The target is a putative pre-16S rRNA nuclease from Acidobacteriota.

Target sequence: MARILAVDFGEKRIGLATSDASGTLATPRRTVVRKDDGDAAERLRRFCEEEEVELVIFGIPRSPEGAESPFAARIRSFAGKFAAAAGLPVVFHEETLTSDEAARRTGARRGASLDPVAAAVLLEDFLAHRAEAGKARG

Starting binder: MINIFKLPKDNKKDKKELVELIKEMIKNGYIKDAKIEDGSLYLKSDNEIVILPGDPKPKKKKEINFETLVKQAKTVFRIFKELAKQ

All structures and binding outcomes described here were computed rather than measured.

## Round 1: Leu83His

The Leu83His variant was predicted to bind about as well as the incumbent, the starting design, and was not kept. Leu83, in the binder's second helix, lay against target Ile4, Phe126, Leu127 and Arg130. Histidine retained only Leu127 of these, but touched target Gly23 and hydrogen-bonded to its backbone, while binder Gln86 lost its bond to the target Ser22 backbone. The new polar contact may have offset the lost packing.

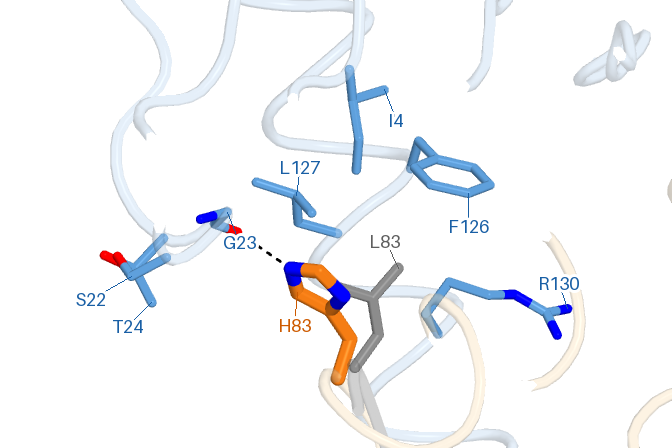
Leu83His near target Ile4, Gly23, Phe126, Leu127 and Arg130, with the old side chain gray, the new one orange and target residues blue. Here and below, any dashes link polar atoms that lie close in one sampled model; the text counts only contacts that most of the models share.

## Round 2: Gln72Tyr

Against the incumbent, Gln72Tyr tied on predicted affinity and was set aside. Both side chains reached from the second helix to hydrogen-bond with the backbone of target Gly87. The tyrosine also rested against that glycine, but binder Thr75 lost contact with target Glu54, suggesting an even trade.

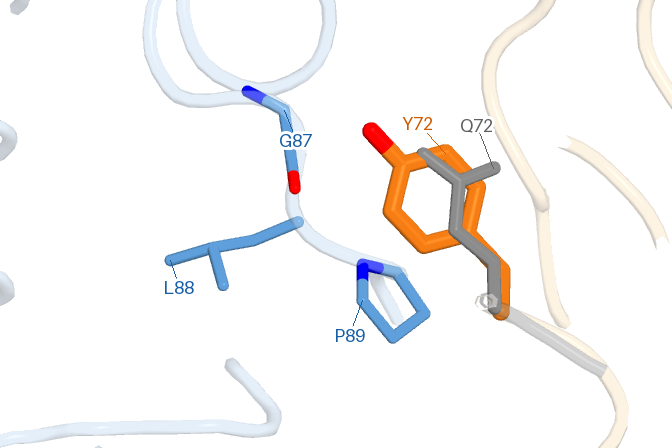
Gln72Tyr beside target Gly87, Leu88 and Pro89.

## Round 3: Ala84Arg

The binder bearing Ala84Arg was modelled as holding the target better than the incumbent, and took its place. Near the end of the second helix, the small alanine had only grazed target Arg130, Ala131 and Gly134. Arginine lay against Gly134 and Lys135 in the target's C-terminal tail. Since that region is itself positively charged, added reach is a likelier explanation than charge attraction.

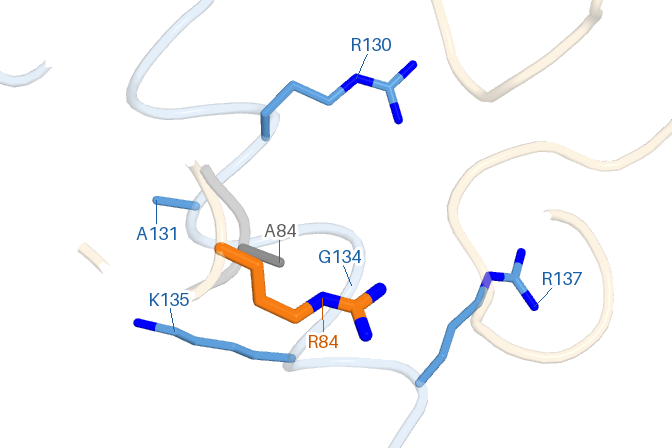
Ala84Arg near target Arg130, Ala131, Gly134 and Lys135.

## Round 4: Asn28Lys

With Asn28Lys, predicted binding held steady, and the incumbent stayed. Asn28, in the binder's first helix, had no persistent contact with the target. The longer lysine just brushed target Gly134, probably too lightly to matter.

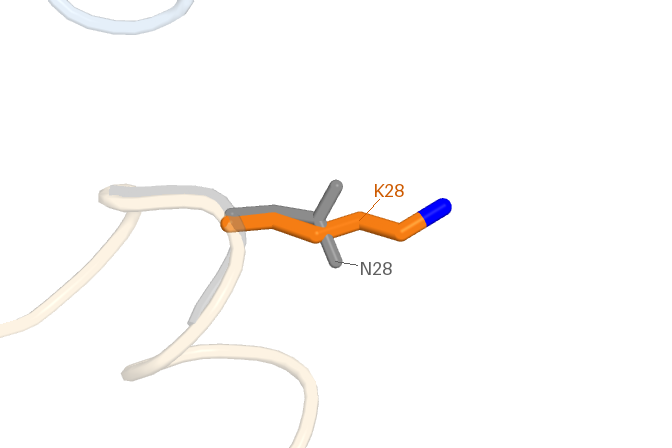
Asn28Lys, with no target residue near enough to draw.

## Round 5: Tyr30Arg

Tyr30Arg gave what was expected to be a weaker binder, and it was dropped. The backbone of Tyr30, in a binder loop, had hydrogen-bonded to target Arg130. The replacement lost that bond and put a positive charge close to Arg130. Binder Ser45 also lost its bond to Arg130, and binder Glu48 its contact with target His129. Repulsion between the arginines plausibly unsettled the surrounding network.

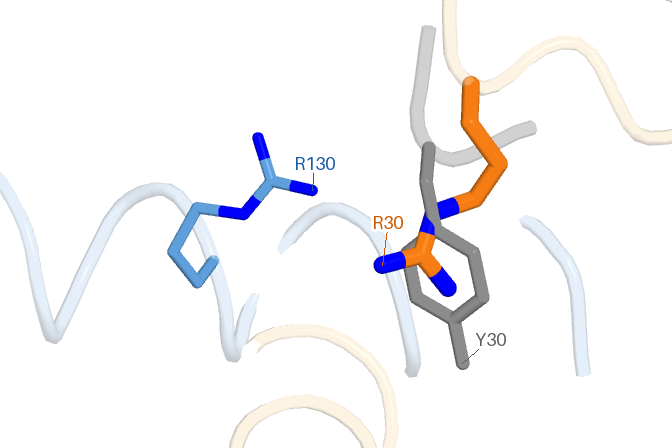
Tyr30Arg beside target Arg130.

## Round 6: Ile51Leu

The Ile51Leu variant was predicted to bind more tightly, and became the incumbent while retaining Arg84. Position 51 sits in the binder's third strand, which pairs with a target strand. Both isomers made a backbone hydrogen bond with target Val90 and leaned on target Phe92, but with leucine present, binder Ile49 also settled against Phe92. Moving the side-chain branch away from the backbone may have let both residues fit the ring more snugly.

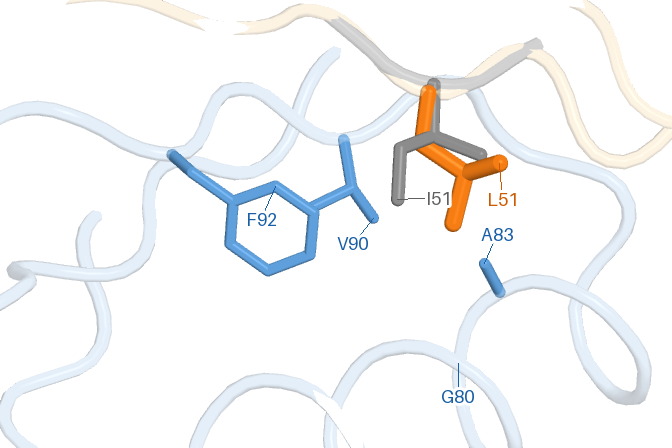
Ile51Leu among target Gly80, Ala83, Val90 and Phe92.

## Round 7: Glu48Gln

Glu48Gln drew level with the incumbent on computed affinity and was not adopted. In the third strand, Glu48 lay across target Val91, His93, Phe126 and His129, hydrogen-bonded to His93 and formed a salt bridge with Arg130. Glutamine preserved these contacts, with a hydrogen bond replacing the salt bridge. Shape and hydrogen bonding therefore seemed to count for more than charge here.

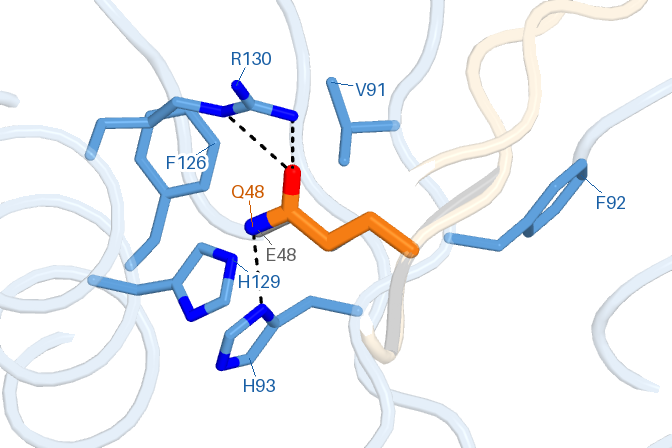
Glu48Gln among target Val91, His93, Phe126, His129 and Arg130.

## Round 8: Lys85Asn

The binder carrying Lys85Asn was modelled as binding as well as the incumbent, which remained in place. Neither residue, at the end of the second helix, engaged the target consistently, so shortening the side chain and removing its charge presumably cost nothing.

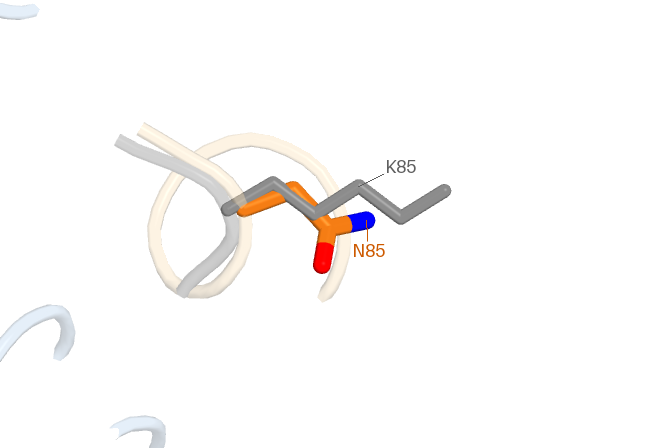
Lys85Asn, with no target residue close enough to show.

## Round 9: Asn28Lys

Asn28Lys, now made on the design containing Leu51, left predicted binding essentially unchanged and was not retained. As before, the first-helix asparagine made no lasting contact, and lysine only skimmed target Gly134.

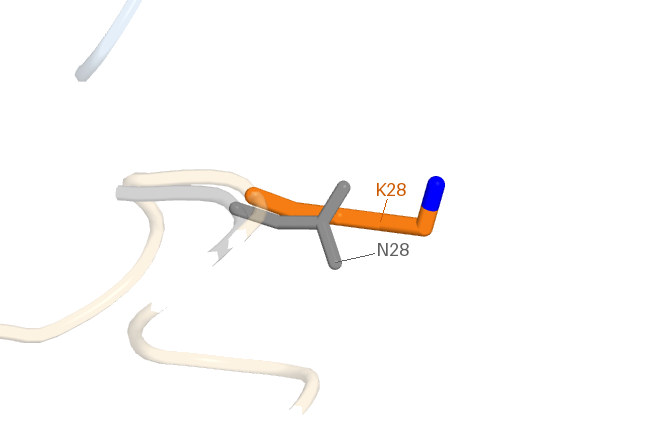
Asn28Lys again, with no target residue in drawing range.

## Round 10: Phe80Tyr

Phe80Tyr was probably a neutral change in the predictions, and the incumbent stood. From the second helix, either ring pressed against target Phe126 and Arg130. The added hydroxyl made no new hydrogen bond, so it appeared to be tolerated without contributing.

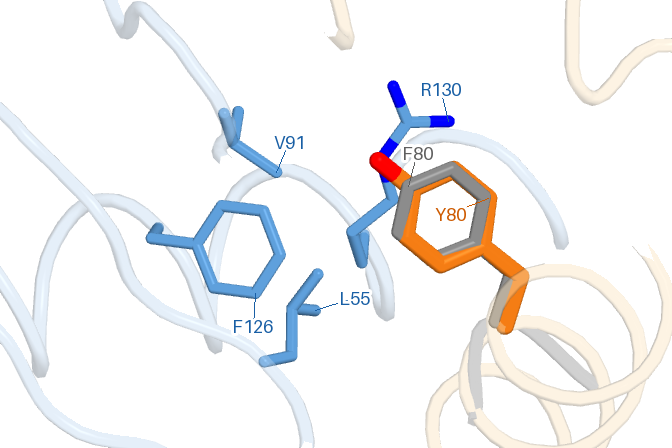
Phe80Tyr near target Leu55, Val91, Phe126 and Arg130.

## Round 11: Tyr30Leu

The Tyr30Leu variant was expected to bind just as well as the incumbent and was passed over. Leucine preserved the hydrogen bond from this loop's backbone to target Arg130. The aromatic ring thus looked dispensable, supporting the inference that arginine's predicted penalty here came from its charge.

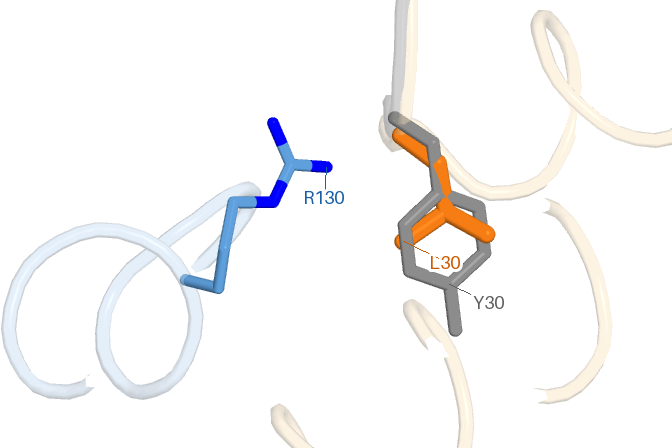
Tyr30Leu next to target Arg130.

## Round 12: Lys60Ser

Lys60Ser matched the incumbent on predicted affinity and was not carried forward. Position 60 lies in a lysine-rich binder loop, where neither lysine nor serine made a stable contact with the target.

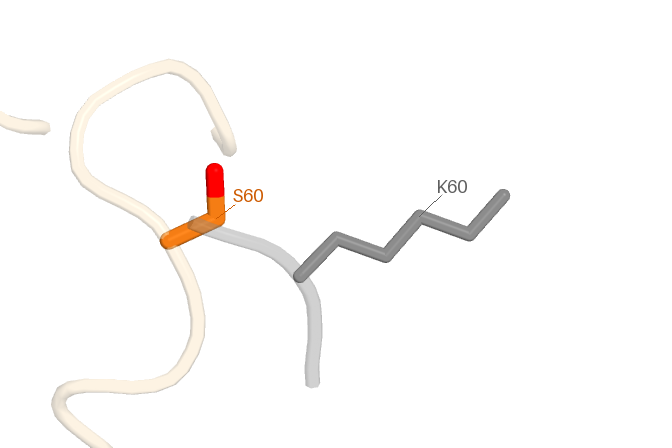
Lys60Ser, with the old binder overlaid on the new pose and no target residue near enough to draw.

## Round 13: Ile49Thr

The binder with Ile49Thr was computed to hold the target about as firmly as the incumbent, so Ile49 stayed. Threonine, also branched but smaller and more polar, kept the third strand's backbone hydrogen bond with target Phe92 while losing the side-chain packing on it. That packing had appeared in round 6, so this tie casts doubt on it as the whole explanation for that predicted gain.

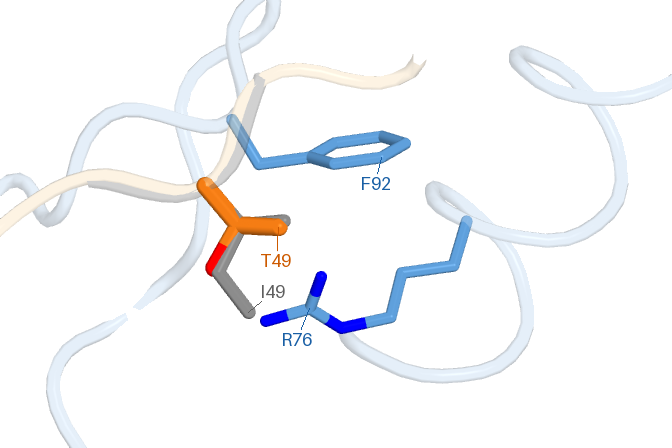
Ile49Thr near target Arg76 and Phe92.

## Round 14: Glu82Arg

With Glu82Arg, modelled binding stayed level, and the replacement was left behind. Glu82, in the second helix, had only glancing contact with target Ala2. Arginine instead rested on target Ala21, and the backbone of binder Lys85 gained a hydrogen bond to target Lys135. The contacts do not explain why these additions brought no benefit.

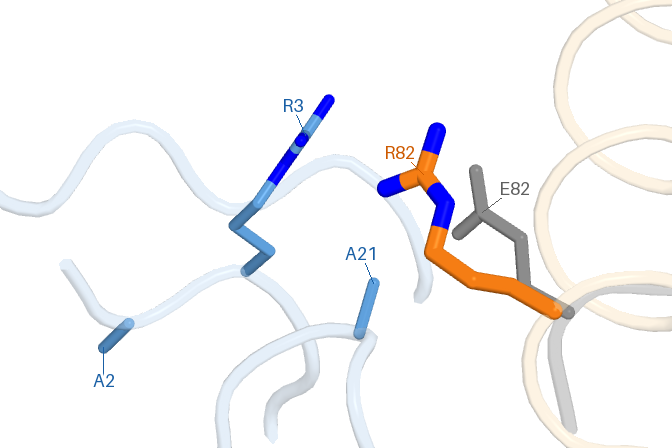
Glu82Arg near target Ala2, Arg3 and Ala21.

## Round 15: Gln86Asn

Gln86Asn appeared neutral for predicted binding and was not kept. In the incumbent, the binder's terminal glutamine had no regular target partner. Asparagine grazed target Lys135, and the backbone bond from binder Lys85 to Lys135 appeared again. Contacts between chain ends may be too mobile to add much.

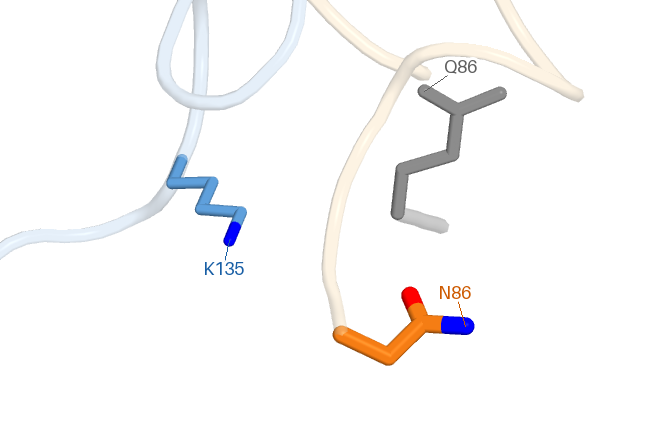
Gln86Asn near target Lys135, with the old binder overlaid on the new pose.

## Round 16: Phe80Leu

The Phe80Leu variant was predicted to be as capable a binder as the incumbent, which was retained. The smaller leucine still lay against target Arg130 but no longer reached Phe126. A nonpolar side chain apparently sufficed at this helix position, even without an aromatic ring.

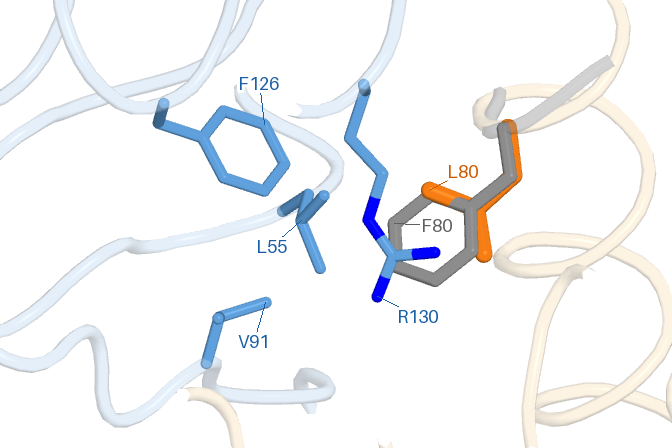
Phe80Leu near target Leu55, Val91, Phe126 and Arg130.

## Round 17: Arg84His

Arg84His tied with the incumbent on modelled affinity, so Arg84 stayed. In the incumbent, this arginine hydrogen-bonded to the backbone of target Ala133 and lay against Gly134. Histidine bonded to target Arg130 instead and touched Arg130, Ala133 and Gly134. As histidine is usually uncharged, the predicted advantage over alanine again seemed to come from size and polar contacts.

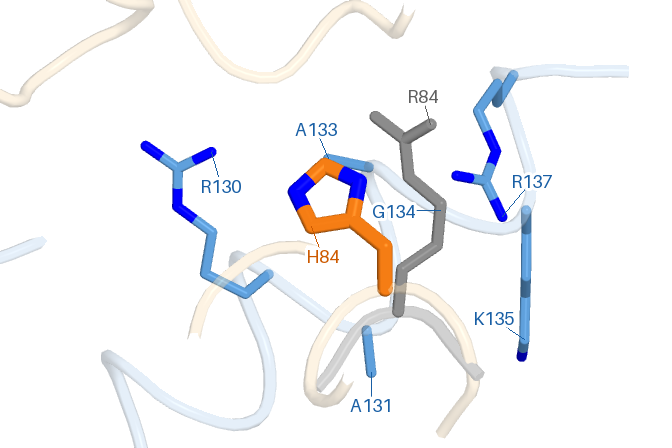
Arg84His near target Arg130, Ala133 and Gly134.

## Round 18: Phe80Asp

The binder bearing Phe80Asp was predicted to hold the target less well than the incumbent and was discarded. Aspartate formed a salt bridge with target Arg130 but gave up the packing on Phe126 and Arg130. Binder Tyr30 and Ser45 lost their bonds to Arg130, binder Asn47 lost its backbone bond with target Glu94, and binder Arg84 ended up near the like charge of Arg130. A regained bond from binder Gln72 to the target Gly87 backbone did not compensate. Since leucine had shed the Phe126 contact harmlessly, the likely cause was a charge in a nonpolar site, pulling Arg130 from its other partners.

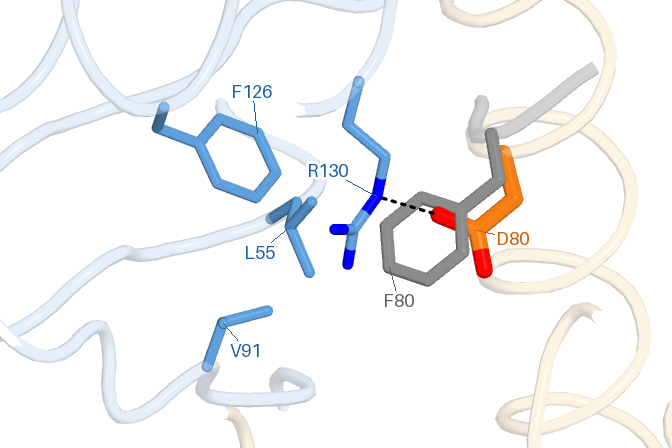
Phe80Asp near target Leu55, Val91, Phe126 and Arg130.

## The final design

The best design was the starting binder with Ile51Leu/Ala84Arg. It was predicted to bind far better than the start, with a confidently modelled interface.

Final binder: MINIFKLPKDNKKDKKELVELIKEMIKNGYIKDAKIEDGSLYLKSDNEIVLLPGDPKPKKKKEINFETLVKQAKTVFRIFKELRKQ

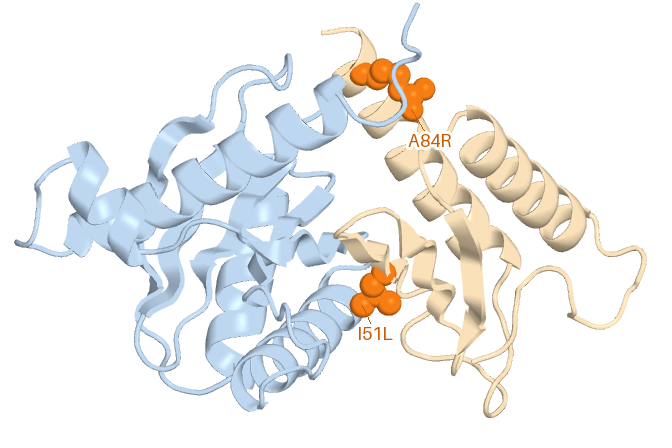
The final complex, with the target pale blue, the binder pale orange and the side chains that differ from the start as orange spheres.

## What this target wants

The predictions favor a binder that pairs a strand with the target's Val90 to Glu94 strand, through the backbones of binder residues 47, 49 and 51. Leucine was preferred to isoleucine at 51, against target Phe92, while 49 accepted threonine. Position 48 suited glutamate or glutamine, both able to hydrogen-bond with target His93 and Arg130. Binder Val50, Leu52 and Pro53 supplied further nonpolar packing, though they were never varied.

Alongside, the predictions favor a largely nonpolar helix face, formed by binder Val76, Ile79, Phe80 and Leu83, covering target Pro89, Leu55, Phe126 and Leu127. Binder Arg78, also unvaried, paired with target Glu54. Position 80 accepted phenylalanine, tyrosine or leucine, and 83 tolerated histidine. Position 84 was best filled by a larger polar residue, arginine or histidine, reaching the target's tail. The replacements tried at 28, 60, 72, 82, 85 and 86 made little difference.

The main thing to avoid, in these models, is disturbing the network around target Arg130. Both a positive charge at binder position 30 and a negative charge at 80 weakened predicted binding, even though the latter created a salt bridge.